# Tuning a minibinder against bacterial inosine-5'-monophosphate dehydrogenase

Target sequence: MRVEDLMTQKVFTVEPSDMIDRVFFLLHYEKVRHLPVIEKGKVVGIVSDRDLYKALGPKSNSSSITAEGTTELHVLPKKVTHIMHRGVITVTTDTYASKAANLMAENKIGALPVVDAKNKLVGILSATDILKVFAKLEHANEKRVEKIANTHK

Starting binder, 71 residues: QEAEFEIEYDSKNDYYRFTFRKGNYTLYMGFGYPKSFREYYDKRNNSKESEEDFIRKFIEPWAEPILSLIQ

Backbone model:
């Protein structure tokens, strides 16, 4: 199997100059966990739900305890360029699924942008996409094994 | 300890400020969303929610996880 056989073709993206509010809405509304960051038609970064949590948390924002003992967190406006990961690992449509899975496992990354020969984004492949295919193939194999065993009785 | 949610639209700067309170925690968040996204959402889902209901739908699921990071 190749990446093009497993990948999601409808890819939601953001730009470096976008506010993270757009990341927030896209992650929740489109139910995705990763957004490639595109500038002038090219992948320049990636941002995830984990990056959003970090950007919304106390290490990135003002927090305090009031005299009444209430903990307050003030979340400041931020741009995508300030929270995104640069140096994105990408794959192509003809990359073997096994190589893509190894890249995810070795680098502890949950998704790979898929680019064409012109380095243009054409899809996204997630670890979930790979696991779904594995689950289907393994389930079909278990049923085949059970059927053969029952035939030899 | 019920959760409380308040929202205020700043028409001068075209963004929402919301306040989420639960127990001893308060989250203040300045939040701008593009009007075109709300129009796209309403058309695609054939809905006409109040601004509060719309924003609550997208913000409330994230409020508790965000607040847990300050514990």

The site on this enzyme combines a strand, G69 to V75, with a helical surface that includes D21, R22, F24, F25, Y29, L52, Y53 and L56. The binder pairs its third strand with the target strand and rests its two helices on that surface.

Every structure here, and every gain, loss or tie in binding, is a computational estimate. Each step edits the current lead, the best design so far. Residues belong to the binder unless marked as the target's.

## The paired strand and its flanking helices

Step 1. Are Y40->S and L69->M predicted to strengthen or weaken binding?

Prediction: Neither; it stays about the same, and the starting design remains the lead. In the first helix, serine gives up tyrosine's contact with target Y29, and N45 loses its hydrogen bond to that residue, while F37 gains target R22. In the second helix, M69 lies against target Y53 as leucine did. The lost contacts appear dispensable or compensated.

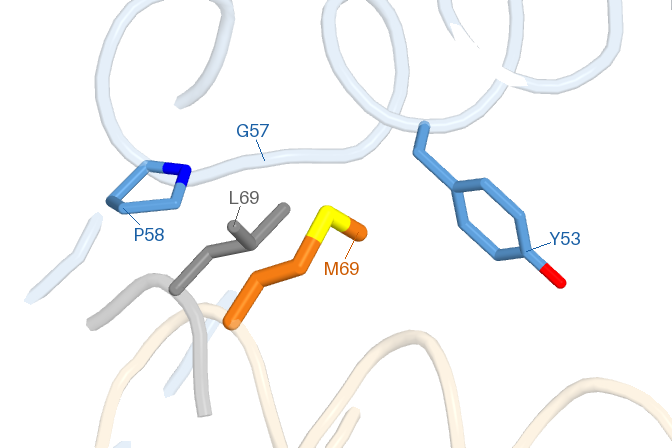
L69->M near target Y53, G57 and P58, with the old side chain gray, the new one orange and target residues blue. The close-ups each come from a single predicted structure, whose polar contacts are dashed; only those that persist from model to model count as bonds in the text.

Step 2. Would T26->I and L27->V be worth keeping?

Prediction: Yes, modelled binding improves greatly, and this becomes the current lead. I26 retains the backbone hydrogen bonds to target T71 and L73 and adds side-chain contact with target T70. V27 still touches target L73 but no longer V75. Both new residues are nonpolar and beta-branched, which suits a strand and may steady the pairing, though their contributions cannot be separated.

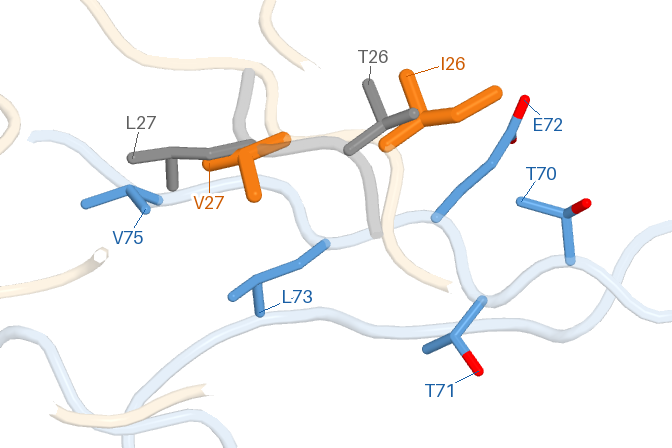
T26->I and L27->V beside target T70 to L73 and V75.

Step 3. Is the variant with I66->M and L69->P a stronger binder?

Prediction: No, it is expected to be far weaker, and both edits are dropped. In the current lead, I66 meets target L73 and V75, and L69 meets target L56. The variant cannot be placed reliably on the target. Proline lacks a backbone NH and may disrupt the second helix, but methionine could also contribute.

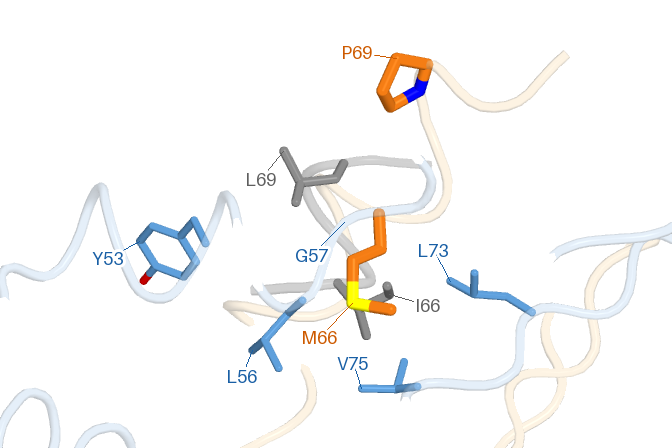
I66->M and L69->P with target Y53, L56, L73 and V75.

Step 4. Do M29->E and I59->R leave affinity intact?

Prediction: No, computed affinity drops sharply, so the lead stands. M29 rests on target V75, whereas I59, in the second helix, has no consistent target contact. No trustworthy complex emerges. Putting charges at these hydrophobic positions plausibly harms the interface or the binder's fold.

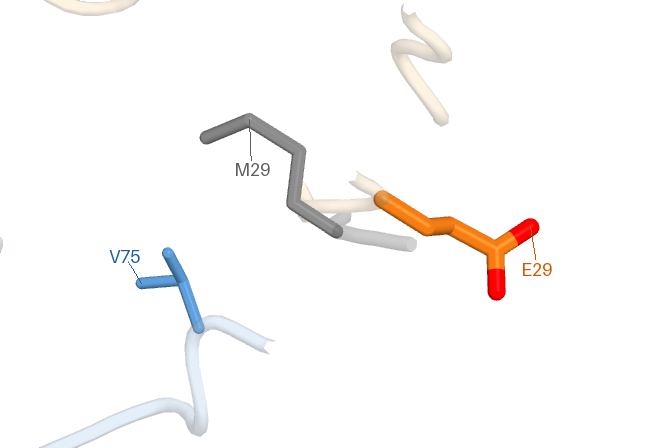
M29->E next to target V75.

Step 5. Are Y25->N and V27->I predicted to strengthen or weaken binding?

Prediction: To weaken it greatly; neither is kept. On the strand, N25 only grazes target T71, which tyrosine leaned against, and I27 touches target L73 as valine did. R44 also nears target K10, a like charge. These modest shifts do not clearly explain so large a loss.

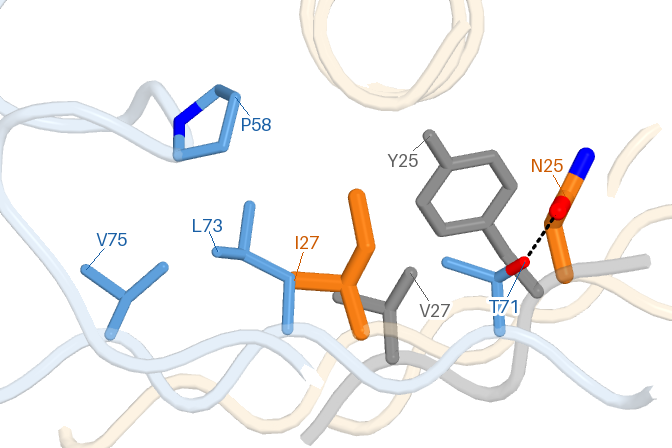
Y25->N and V27->I near target P58, T71, L73 and V75.

Step 6. Would Y28->W and F37->N be worth keeping?

Prediction: No, modelled binding declines. W28 preserves the strand pairing and contact with target H74, but loses tyrosine's hydrogen bond and packing with target E72. In the first helix, N37 hydrogen-bonds to target R22 and still touches target F25, though with less nonpolar surface than phenylalanine. Either edit could be responsible.

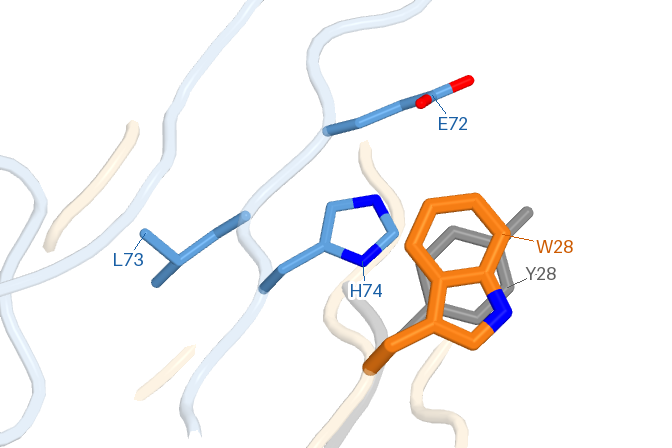
Y28->W beside target E72, L73 and H74.

Step 7. Is the variant with Y25->K, Y40->E and I66->V a stronger binder?

Prediction: Yes, it is computed to be stronger and becomes the current lead. E40 trades tyrosine's hydrogen bond to target E30 for a salt bridge with target R22 and contact with target F25. V66 meets target L56 instead of L73 and V75. The charge pairing may help, but no edit is tested alone. K25 hardly reaches target T71, so losing that contact is unlikely to explain step 5 by itself.

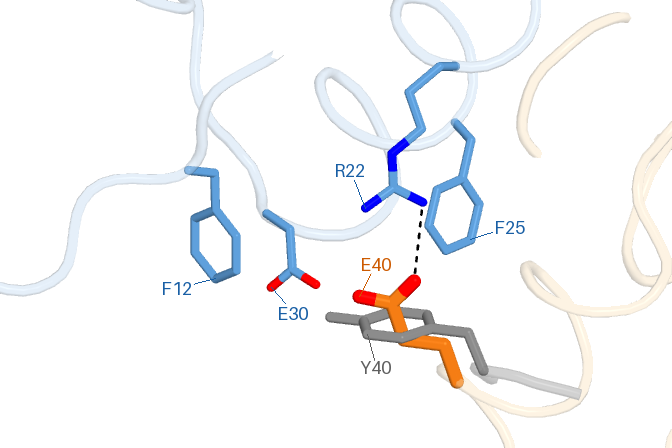
Y40->E among target F12, R22, F25 and E30.

## The hydrophobic patch around target F24

Step 8. Do N24->G and W62->L leave affinity intact?

Prediction: No, computed affinity falls steeply, and both are discarded. N24, in the loop before the strand, makes a backbone hydrogen bond with target T71. W62, in the second helix, spans target F24, D49, L52, Y53 and L56. The variant has no dependable bound position. Leucine may be too small for this patch, and glycine may loosen the loop.

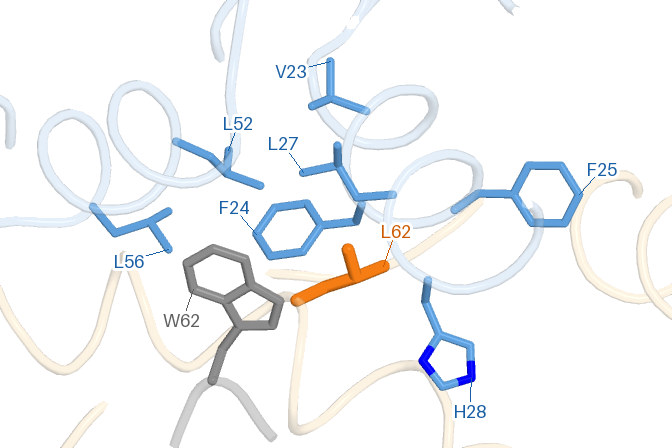
W62->L near target F24, L52 and L56, with the variant laid onto the earlier design's pose.

Step 9. Are N24->L and W62->Y predicted to strengthen or weaken binding?

Prediction: To weaken it, so the lead is unchanged. L24 keeps the backbone bond to target T71. Y62 covers most of tryptophan's patch but misses target D49, and F31 loses target F24. A smaller ring seems an incomplete substitute, although L24 may share the cost.

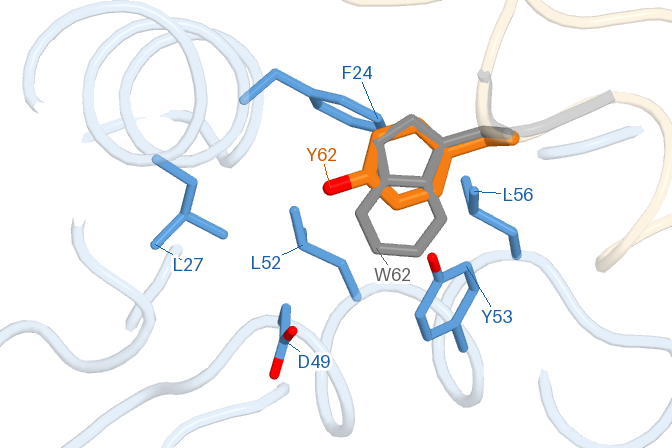
Y62, from W62->Y, with target F24, D49, L52, Y53 and L56.

Step 10. Would M29->F and Y33->D be worth keeping?

Prediction: Yes, modelled binding improves, making this the current lead. F29 retains methionine's contacts with target F24 and V75 and reaches target L56, which W62 now leaves. In the following loop, where tyrosine only brushed target D21, D33 forms a backbone hydrogen bond to it and touches target M19. S36 gains a backbone bond to target R22. Fuller hydrophobic packing and a better-seated loop may both contribute.

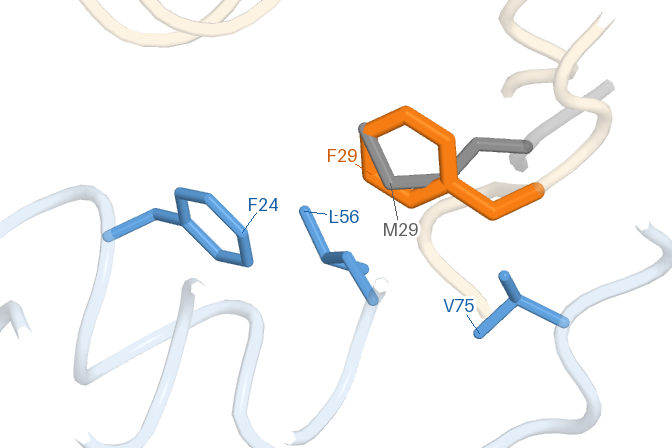
M29->F with target F24, L56 and V75.

Step 11. Is the variant with Y15->E, R38->I and W62->L a stronger binder?

Prediction: No, it is expected to be much weaker and is set aside. Positions 15 and 38 have no regular target contact before or after. L62 touches target F24 and H28 but abandons target D49, L52 and Y53, and D33 loses its contacts. Tryptophan's removal is the likeliest cause, though the other edits could affect folding.

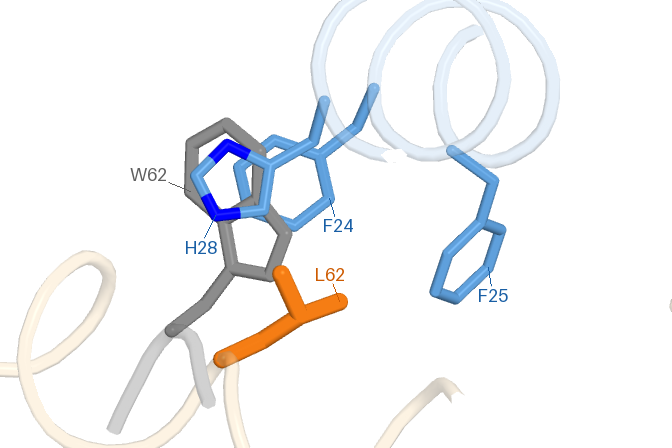
W62->L near target F24, F25 and H28, with the old binder laid onto the new pose.

Step 12. Do F58->M and W62->L leave affinity intact?

Prediction: No, computed affinity drops heavily, and the lead stays. Both edits remove rings from the second helix. M58 keeps target F25 and H28 but exchanges target F24 for Y29, while L62 misses target D49 and L52. F29 and F31 also part from target F24, suggesting that these aromatics pack as a group.

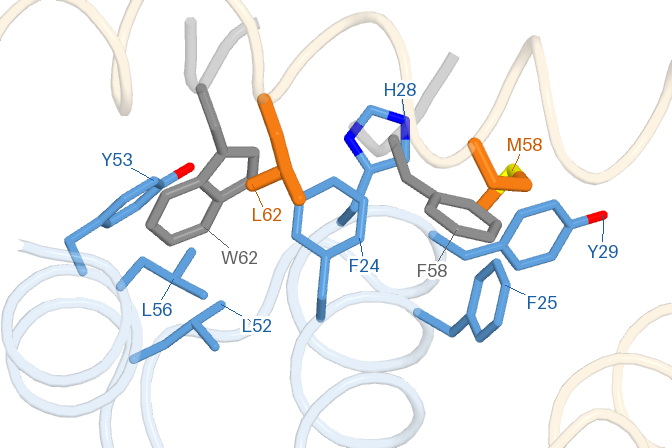
F58->M and W62->L among target F24, F25, H28, L52 and Y53.

## The loop at target D21 and the surrounding contacts

Step 13. Are G32->S and P65->I predicted to strengthen or weaken binding?

Prediction: To weaken it greatly; neither is adopted. S32 keeps glycine's backbone bond to target D21 and adds target M19. In the second helix, I65 meets target Y53 as proline did. However, V27 loses target L73, and F29 loses target F24 and L56. Glycine and proline both have unusual backbone preferences, so replacing them may shift the strand's packing indirectly.

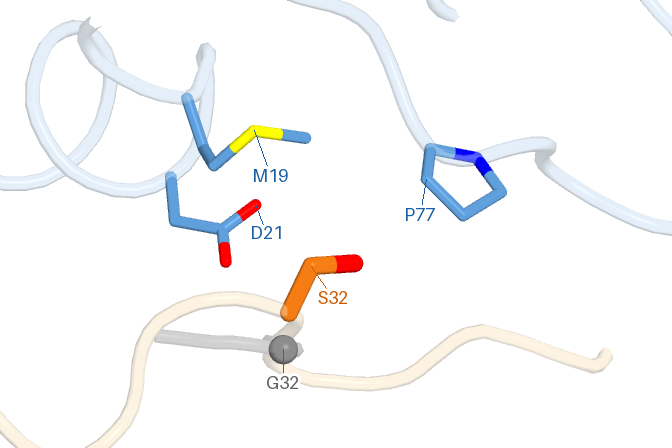
G32->S near target M19, D21 and P77.

Step 14. Would D33->F, F58->M and W62->L be worth keeping?

Prediction: No, modelled binding declines sharply. F33 touches target F25 but gives up target M19 and the bond to target D21. M58 loses target H28, and L62 again misses target D49 and L52. The added loop ring does not appear to compensate for those removed from the helix.

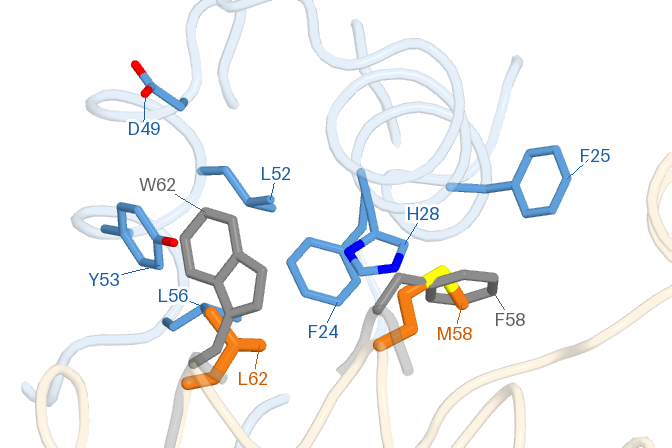
F58->M and W62->L with target F24, F25, H28, D49 and L52.

Step 15. Is the variant with S36->T and W62->L a stronger binder?

Prediction: No, it is computed to be far weaker and is not kept. In the first helix, T36 presses against target D21 and R22 without serine's backbone bond to the latter. L62 retains only target F24, and G32 loses its bond to target D21. Poor coverage of the hydrophobic patch again seems the main cost.

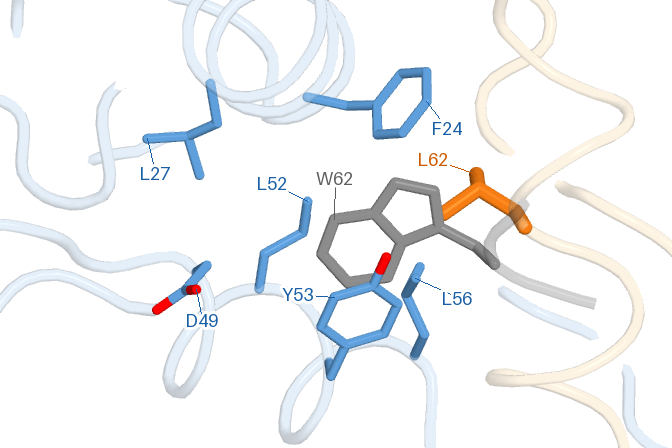
W62->L near target F24, D49, L52, Y53 and L56.

Step 16. On the current lead, do N24->G and W62->L leave affinity intact?

Prediction: No, expected affinity plunges, and the lead stands. As in step 8, no credible complex forms, so neither the backbone bond to target T71 nor the packing around target F24 can be confirmed. The step 10 edits do not rescue this pair.

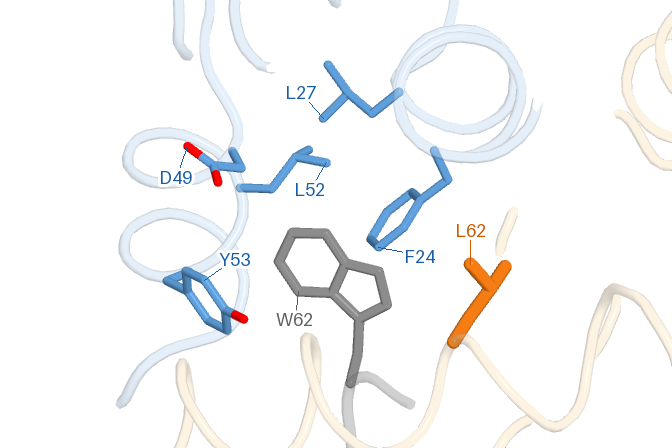
W62->L near target F24, D49, L52 and Y53, with the variant laid onto the earlier design's pose.

## The whole interface

The best design comes from step 10 and carries Y25->K, T26->I, L27->V, M29->F, Y33->D, Y40->E and I66->V. It is predicted to bind far better than the start, with a confidently modelled interface.

Final sequence: QEAEFEIEYDSKNDYYRFTFRKGNKIVYFGFGDPKSFREEYDKRNNSKESEEDFIRKFIEPWAEPVLSLIQ

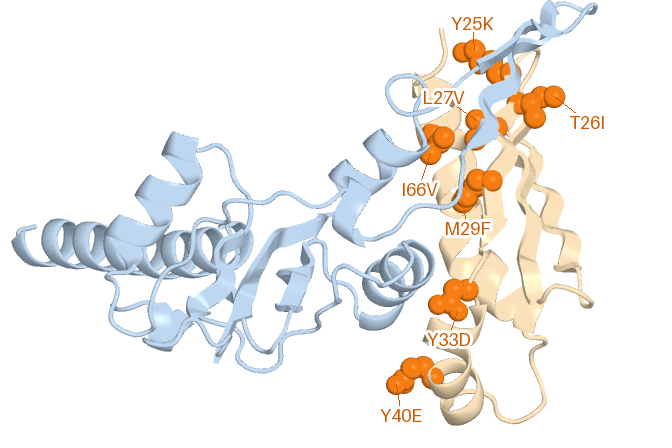
The final complex, with the target pale blue, the binder pale orange and side chains that differ from the start as orange spheres.

The predictions favor a strand paired with target T71, L73 and V75, with nonpolar, beta-branched residues at 26 and 27, tyrosine at 28 and phenylalanine at 29. They favor aromatic F31, F37, F58 and W62 over the target's F24, F25, L52 and Y53, with small hydrophobic V66 against target L56. At the rim, G32, D33 and S36 supply backbone bonds to target D21 and R22, and R44 pairs with target E30. Glutamate suits position 40, although its salt bridge is absent from the final model.

Above all, the predictions argue against shrinking W62: every variant that does so fares worse, though each carries other edits. With the same caveat, they disfavor charges at 29 and 59, proline at 69, and replacing G32 and P65.